User: The target is the ligand-binding domain of an AsnC/Lrp transcription regulator: MPTAFVFITTEPAAMVEVLKEVKAVDGVEEAEMVHGVYDIVARVNVDTLDKLKHIISNQIRRINKVKSTQTLLAVPEE

The starting minibinder is: SLEKLRENVIEFLRKQLPHQSEKTILIVALNIMSAVQMGLKQAIVIMNDDTAVQIKIKDGILKLRIILPGEEKPSFESEGFYEFPIN

Structure prediction before any mutation:
Amino acid sequence: MPTAFVFITTEPAAMVEVLKEVKAVDGVEEAEMVHGVYDIVARVNVDTLDKLKHIISNQIRRINKVKSTQTLLAVPEE
Amino acid sequence: SLEKLRENVIEFLRKQLPHQSEKTILIVALNIMSAVQMGLKQAIVIMNDDTAVQIKIKDGILKLRIILPGEEKPSFESEGFYEFPIN
Repeated sequence: MPTAFVFITTEPAAMVEVLKEVKAVDGVEEAEMVHGVYDIVARVNVDTLDKLKHIISNQIRRINKVKSTQTLLAVPEE
Repeated sequence: SLEKLRENVIEFLRKQLPHQSEKTILIVALNIMSAVQMGLKQAIVIMNDDTAVQIKIKDGILKLRIILPGEEKPSFESEGFYEFPIN
């Protein structure tokens, strides 16, 4: 199964509430608060790229106080 | 060295994505360096505005290509990557 890591930034003081909502998203297997240039990392396993884009665009990005996302997706060689 | 590679990647991203914030540039660079350190051969970074960075790693060379939102993503086998020696 393809694995993606979604790196999330939040508004100040919002990491805990955003983390709770990120963990509730279908397809998110793990999510943790981190310290550094981003605030939360979520590991997402999905069947297709279309499902991944849906999770990112329609679920994670729609969580209140999420400022931005960056996603790293491993792509199998052809 | 990996530190030199990171610096070169950051400079490349700043030039290619001049409208992106410094924080965004650093996160994208982190994603690229993670792909190198994880031993991936092909990967994609999808940015918040749907800009994509195609990543290809072969024979000690990191290859990067920026795809703007709405543009068709070329095959990983096509030409047009910027190249960065990993050492």

Where do they meet?

Model: The binder's first strand pairs with a target strand, with backbone hydrogen bonds from binder Gln42, Ile44, Ile46 and the loop residue Asn48 to target Val75, Leu73, Thr71 and Thr69. The binder's second helix lies over target Phe7, Val37, Tyr38 and Gln70, and binder Asp50 forms a salt bridge with target Arg61. All structures and outcomes here come from computation, not experiment.

User: With that as the reference, what do threonine 24 to serine and serine 34 to threonine do?

Model: The modelled interface improves, and this mutant becomes the reference. Both positions lie in the second helix and previously only graze the target. Now the backbone of Ser24 hydrogen-bonds to target Gln70, while Thr34, with its extra methyl group, rests on target Leu72. Either mutation could be responsible.

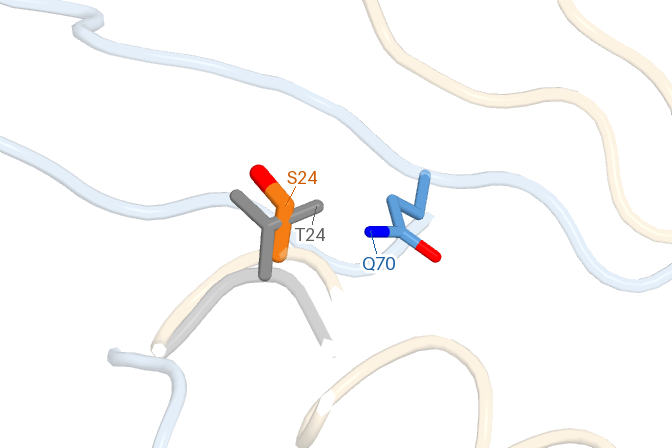
Threonine 24 to serine, with the old side chain in gray, the new one in orange and target Gln70 in blue. Each close-up shows one of several predicted models, with close polar atoms joined by dashes; the description keeps to bonds found in a majority of the models.

User: What about alanine 35 to leucine, in the same helix?

Model: It ranks lower than the reference. Leu35 settles against target Leu72, which alanine hardly reaches, but binder Thr34 loses that same partner and binder Leu40 leaves target Ala74. The larger side chain may displace its neighbors.

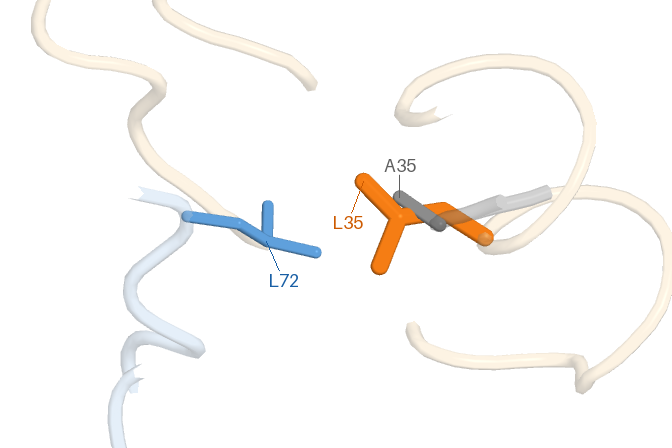
Alanine 35 to leucine, beside target Leu72.

User: And asparagine 48 to leucine with aspartate 50 to histidine?

Model: Predicted affinity falls sharply. Binder Asn48 hydrogen-bonds to target Arg61 and Thr69, whereas leucine merely leans on the arginine. In the second strand, His50 gives up the salt bridge to target Arg61 and finds no stable partner. Losing this polar network probably matters, though the two mutations cannot be separated.

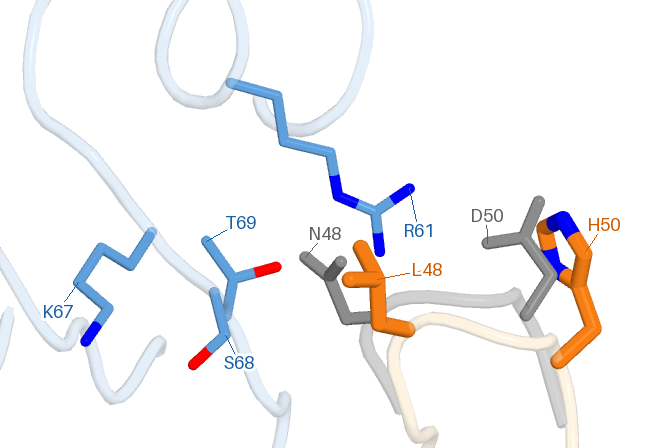
Asparagine 48 to leucine and aspartate 50 to histidine, with target Arg61, Ser68 and Thr69.

User: How does asparagine 31 to aspartate fare alongside alanine 43 to isoleucine?

Model: The pair comes out far behind in the prediction. On the helix, Asp31 trades contact with target Phe7 for a hydrogen bond to target Gln70. On the first strand, Ile43 presses on target Leu72, which alanine only brushes. Binder Ser24 and Val28 lose their backbone bonds to target Gln70. A charge near hydrophobic residues, the added bulk, or both could be the cause.

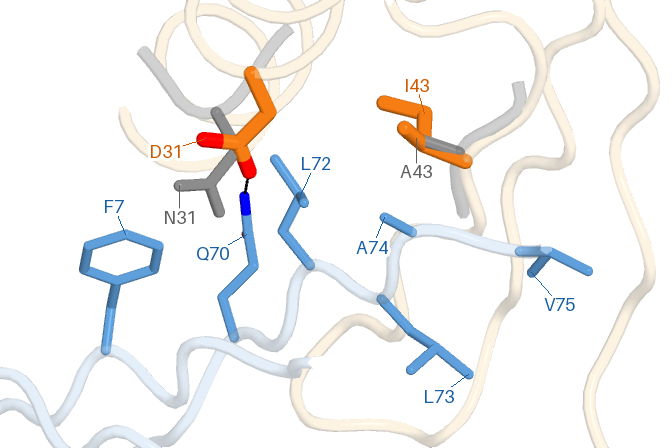
Asparagine 31 to aspartate and alanine 43 to isoleucine, near target Phe7, Gln70 and Leu72.

User: What happens with valine 45 to threonine?

Model: The modelled interface deteriorates greatly. Val45, in the first strand, has only light contact with target Gln70, Thr71 and Leu72, yet the mutant cannot be placed reliably on the target. Those contacts do not explain so large an effect; perhaps a hydroxyl in place of a methyl disturbs the binder's own packing.

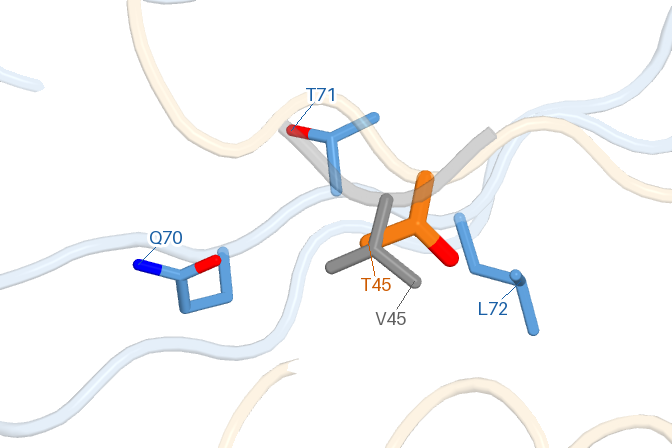
Valine 45 to threonine, with target Gln70, Thr71 and Leu72.

User: And asparagine 31 to alanine?

Model: Predicted affinity rises, making this the new reference. Asn31 touches target Phe7 and Leu72, and alanine keeps only Phe7, but binder Ile27 now also reaches Phe7 and binder Ala35 takes up Leu72. Target Gln70 gains a bond from the side chain of binder Ser24, while losing those to the backbone of binder Ser24 and Val28. A small nonpolar residue plausibly lets the helix sit more snugly on this hydrophobic patch.

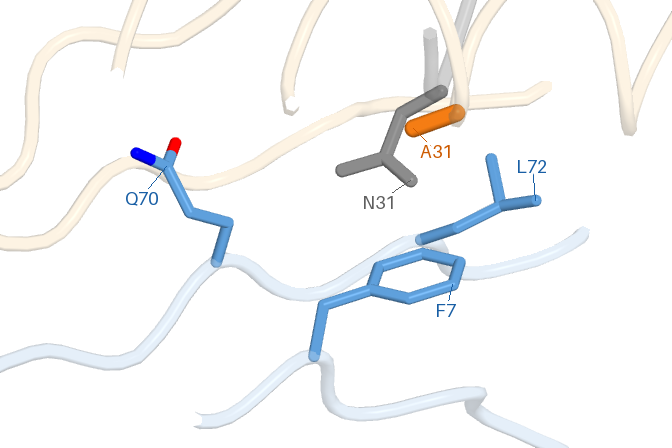
Asparagine 31 to alanine, among target Phe7, Gln70 and Leu72.

User: What does isoleucine 27 to leucine do?

Model: This mutant ranks lower. The helix residue keeps target Val37, Tyr38 and Gln70 and adds a backbone bond to Tyr38, but exchanges target Phe7 for Thr9. Binder Ser24 also loses its bond to target Gln70. The two side chains are the same size, so shape seems to matter here.

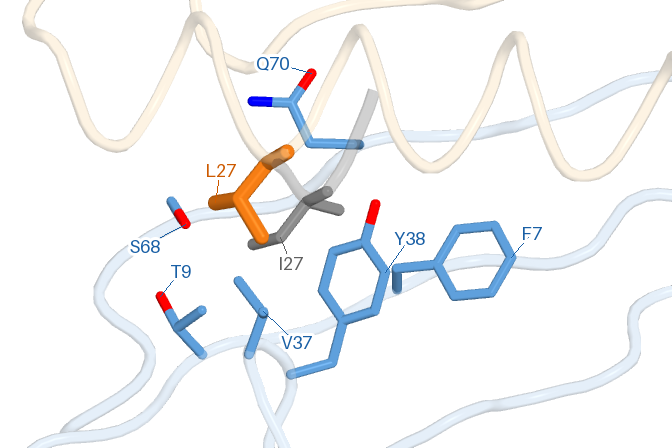
Isoleucine 27 to leucine, with target Phe7, Thr9, Val37, Tyr38 and Gln70.

User: How about aspartate 50 to tyrosine?

Model: It comes out behind in the prediction. In the current reference, Asp50 only skims target Arg61, whereas tyrosine lies against it and hydrogen-bonds to both it and target Ser57. These added contacts leave the result unexplained, although a negative charge near the arginine may be useful.

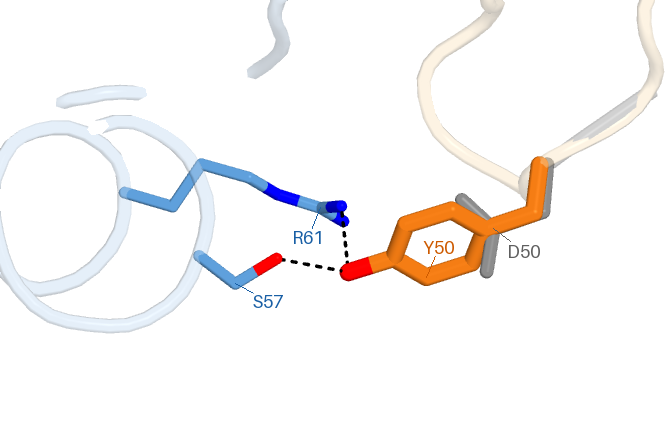
Aspartate 50 to tyrosine, beside target Ser57 and Arg61.

User: What follows from isoleucine 46 to glutamine?

Model: Predicted affinity falls. The backbone pairing with target Thr71 survives, but binder Ile44 stops packing against target Leu73, and binder Ser24 and Met47 lose hydrogen bonds to target Gln70 and Arg61, respectively. Beta-branched isoleucine suits a strand and may keep its neighbors aligned.

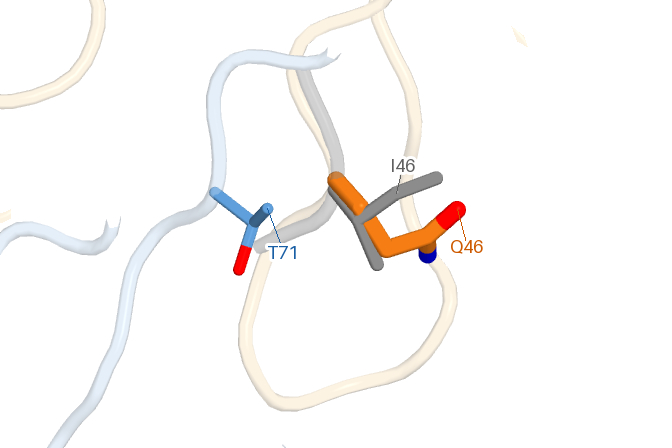
Isoleucine 46 to glutamine, opposite target Thr71.

User: And isoleucine 44 to phenylalanine, on that strand?

Model: It ranks about level, so the reference stays. Phe44 retains the backbone bond with target Leu73 and the contact with target Val75. Packing against Leu73 is lost, while binder Lys23 picks up target Val37. Either hydrophobic side chain appears acceptable.

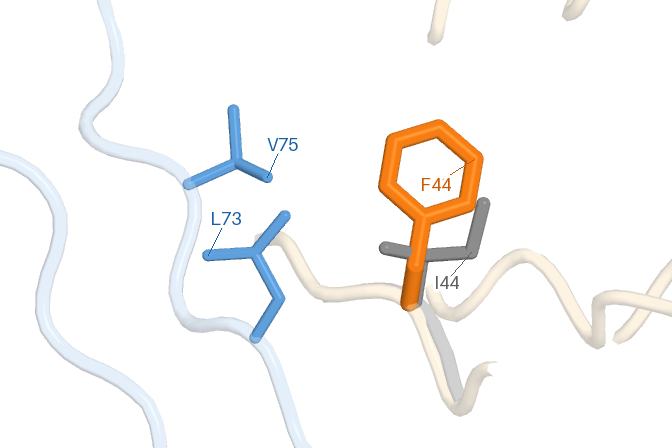
Isoleucine 44 to phenylalanine, with target Leu73 and Val75.

User: What about alanine 31 to tyrosine with phenylalanine 76 to tyrosine?

Model: The mutant ranks far lower. In the reference, binder Ala31 sits against target Phe7 and the binder's loop residue Phe76 against target Val75; with both tyrosines, no dependable arrangement of the complex emerges. Crowding at position 31 would fit the result with alanine, but the new hydroxyl at position 76 could also contribute.

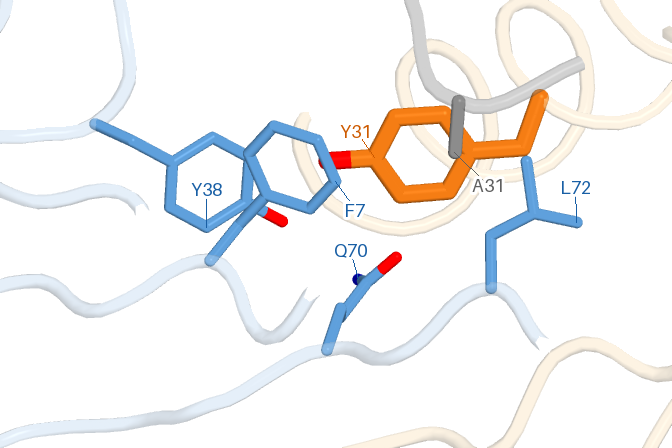
Alanine 31 to tyrosine, near target Phe7, Tyr38, Gln70 and Leu72.

User: How does isoleucine 27 to tyrosine fare?

Model: Predicted affinity falls steeply. Like leucine, tyrosine swaps target Phe7 for Thr9 and adds a backbone bond to target Tyr38. Despite some new contacts elsewhere, binder Ala31 also leaves Phe7, Leu26 leaves target Val37, and Ser24 loses its bond to target Gln70. Both replacements suggest that isoleucine's shape seats the helix, with the large ring more disruptive.

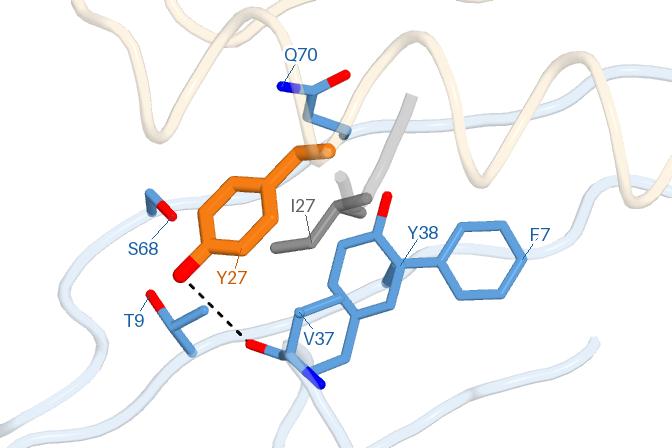
Isoleucine 27 to tyrosine, with target Phe7, Thr9, Val37, Tyr38 and Gln70.

User: And valine 28 to alanine?

Model: It comes out ahead in the prediction and becomes the reference. Val28 scarcely meets target Gln70, whereas the backbone of Ala28 hydrogen-bonds to it, as does that of binder Ser24 again. Binder Lys23 gains target Val37, though Met47 loses its bond to target Arg61. Alanine is smaller and favors helices, which may allow a closer approach.

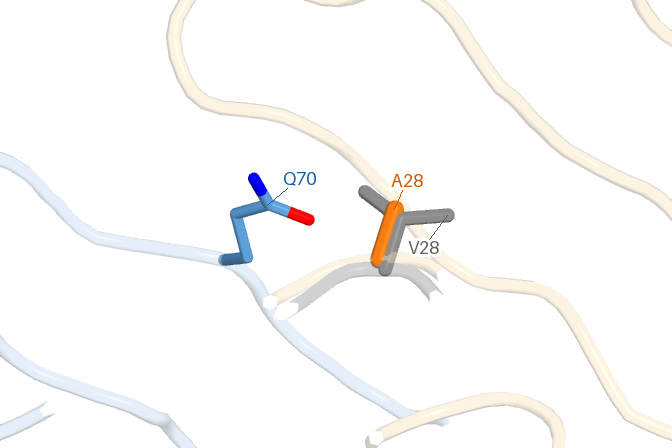
Valine 28 to alanine, beside target Gln70.

User: What does isoleucine 46 to proline do?

Model: The modelled interface deteriorates severely. Proline touches target Thr71 and Leu73 and makes a backbone bond to target Gln70, but the strand pairing with Thr71 disappears, along with binder Ser24's bonds to Gln70. Proline has no amide hydrogen to donate, which likely explains why it costs more than glutamine does here.

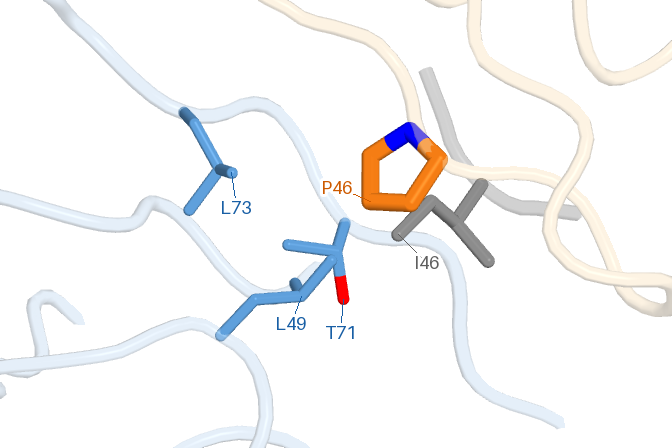
Isoleucine 46 to proline, with target Leu49, Thr71 and Leu73.

User: How about glutamine 42 to tyrosine with methionine 47 to tyrosine?

Model: Together they rank far lower. Both strand positions keep their partners, target Val75 and Glu77 for residue 42 and target Gln70 for residue 47. However, binder Asn48 exchanges its backbone pairing with target Thr69 for other hydrogen bonds, and binder Ile44 no longer packs against target Leu73. One or both rings may distort the strand.

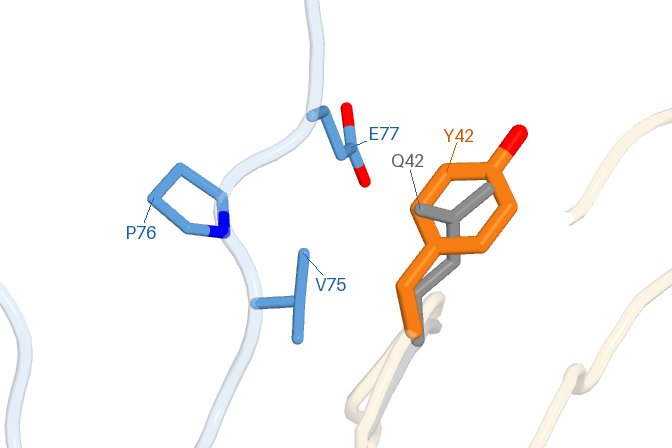
Glutamine 42 to tyrosine, near target Val75, Pro76 and Glu77.

User: And lysine 23 to arginine?

Model: Predicted affinity is essentially unchanged, and the reference keeps lysine. Lys23, in the second helix, rests on target Val37. Arginine instead bonds to that residue's backbone, touches target Thr9 and forms a salt bridge with target Asp39. It also approaches the positive target Lys67, which may cancel the gains.

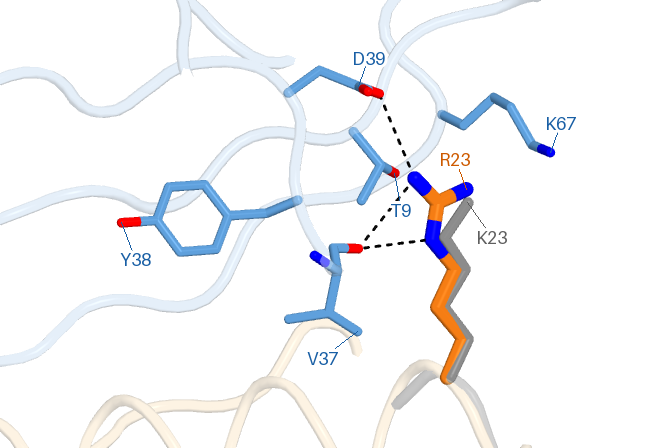
Lysine 23 to arginine, with target Thr9, Val37, Asp39 and Lys67.

User: Which design is best overall?

Model: The one combining threonine 24 to serine, valine 28 to alanine, asparagine 31 to alanine and serine 34 to threonine, all in the second helix. It ranks far higher than the start, and its interface is predicted with confidence.

Its sequence is: SLEKLRENVIEFLRKQLPHQSEKSILIAALAIMTAVQMGLKQAIVIMNDDTAVQIKIKDGILKLRIILPGEEKPSFESEGFYEFPIN

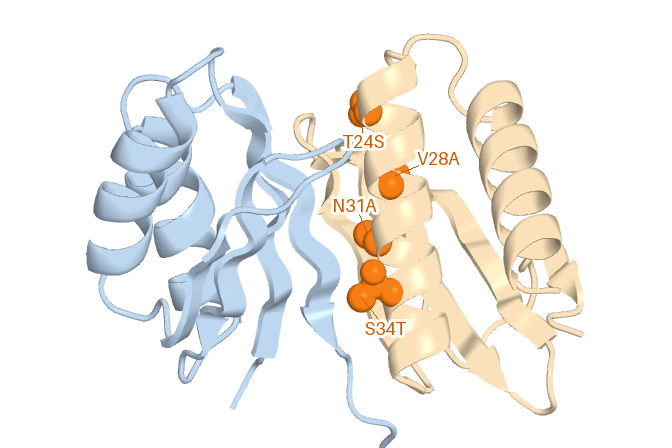
The final complex, with the target in pale blue, the binder in pale orange and the mutated side chains as orange spheres.

User: What does this target want from a binder?

Model: The predictions favor a paired strand beside a closely seated helix. Binder positions 42, 44, 46 and 48 supply backbone bonds to the target stretch from Thr69 to Val75. That region does best with isoleucine or phenylalanine at 44, valine at 45 and isoleucine at 46, with polar Asn48 and Asp50 kept near target Arg61.

On the binder's helix, they favor small Ser24 and Ala28 around target Gln70, branched Ile27 and compact Ala31 on target Phe7, and Thr34 and Ala35 on target Leu72.

They disfavor leucine or tyrosine at binder position 27, bulk at 35, polar replacements at 45 or 46, and proline at 46. Charge or bulk at 31 and tyrosines at 42 and 47 also look risky, though that evidence comes only from double mutants. Extra contacts at one residue seem to be worth little when its neighbors lose theirs.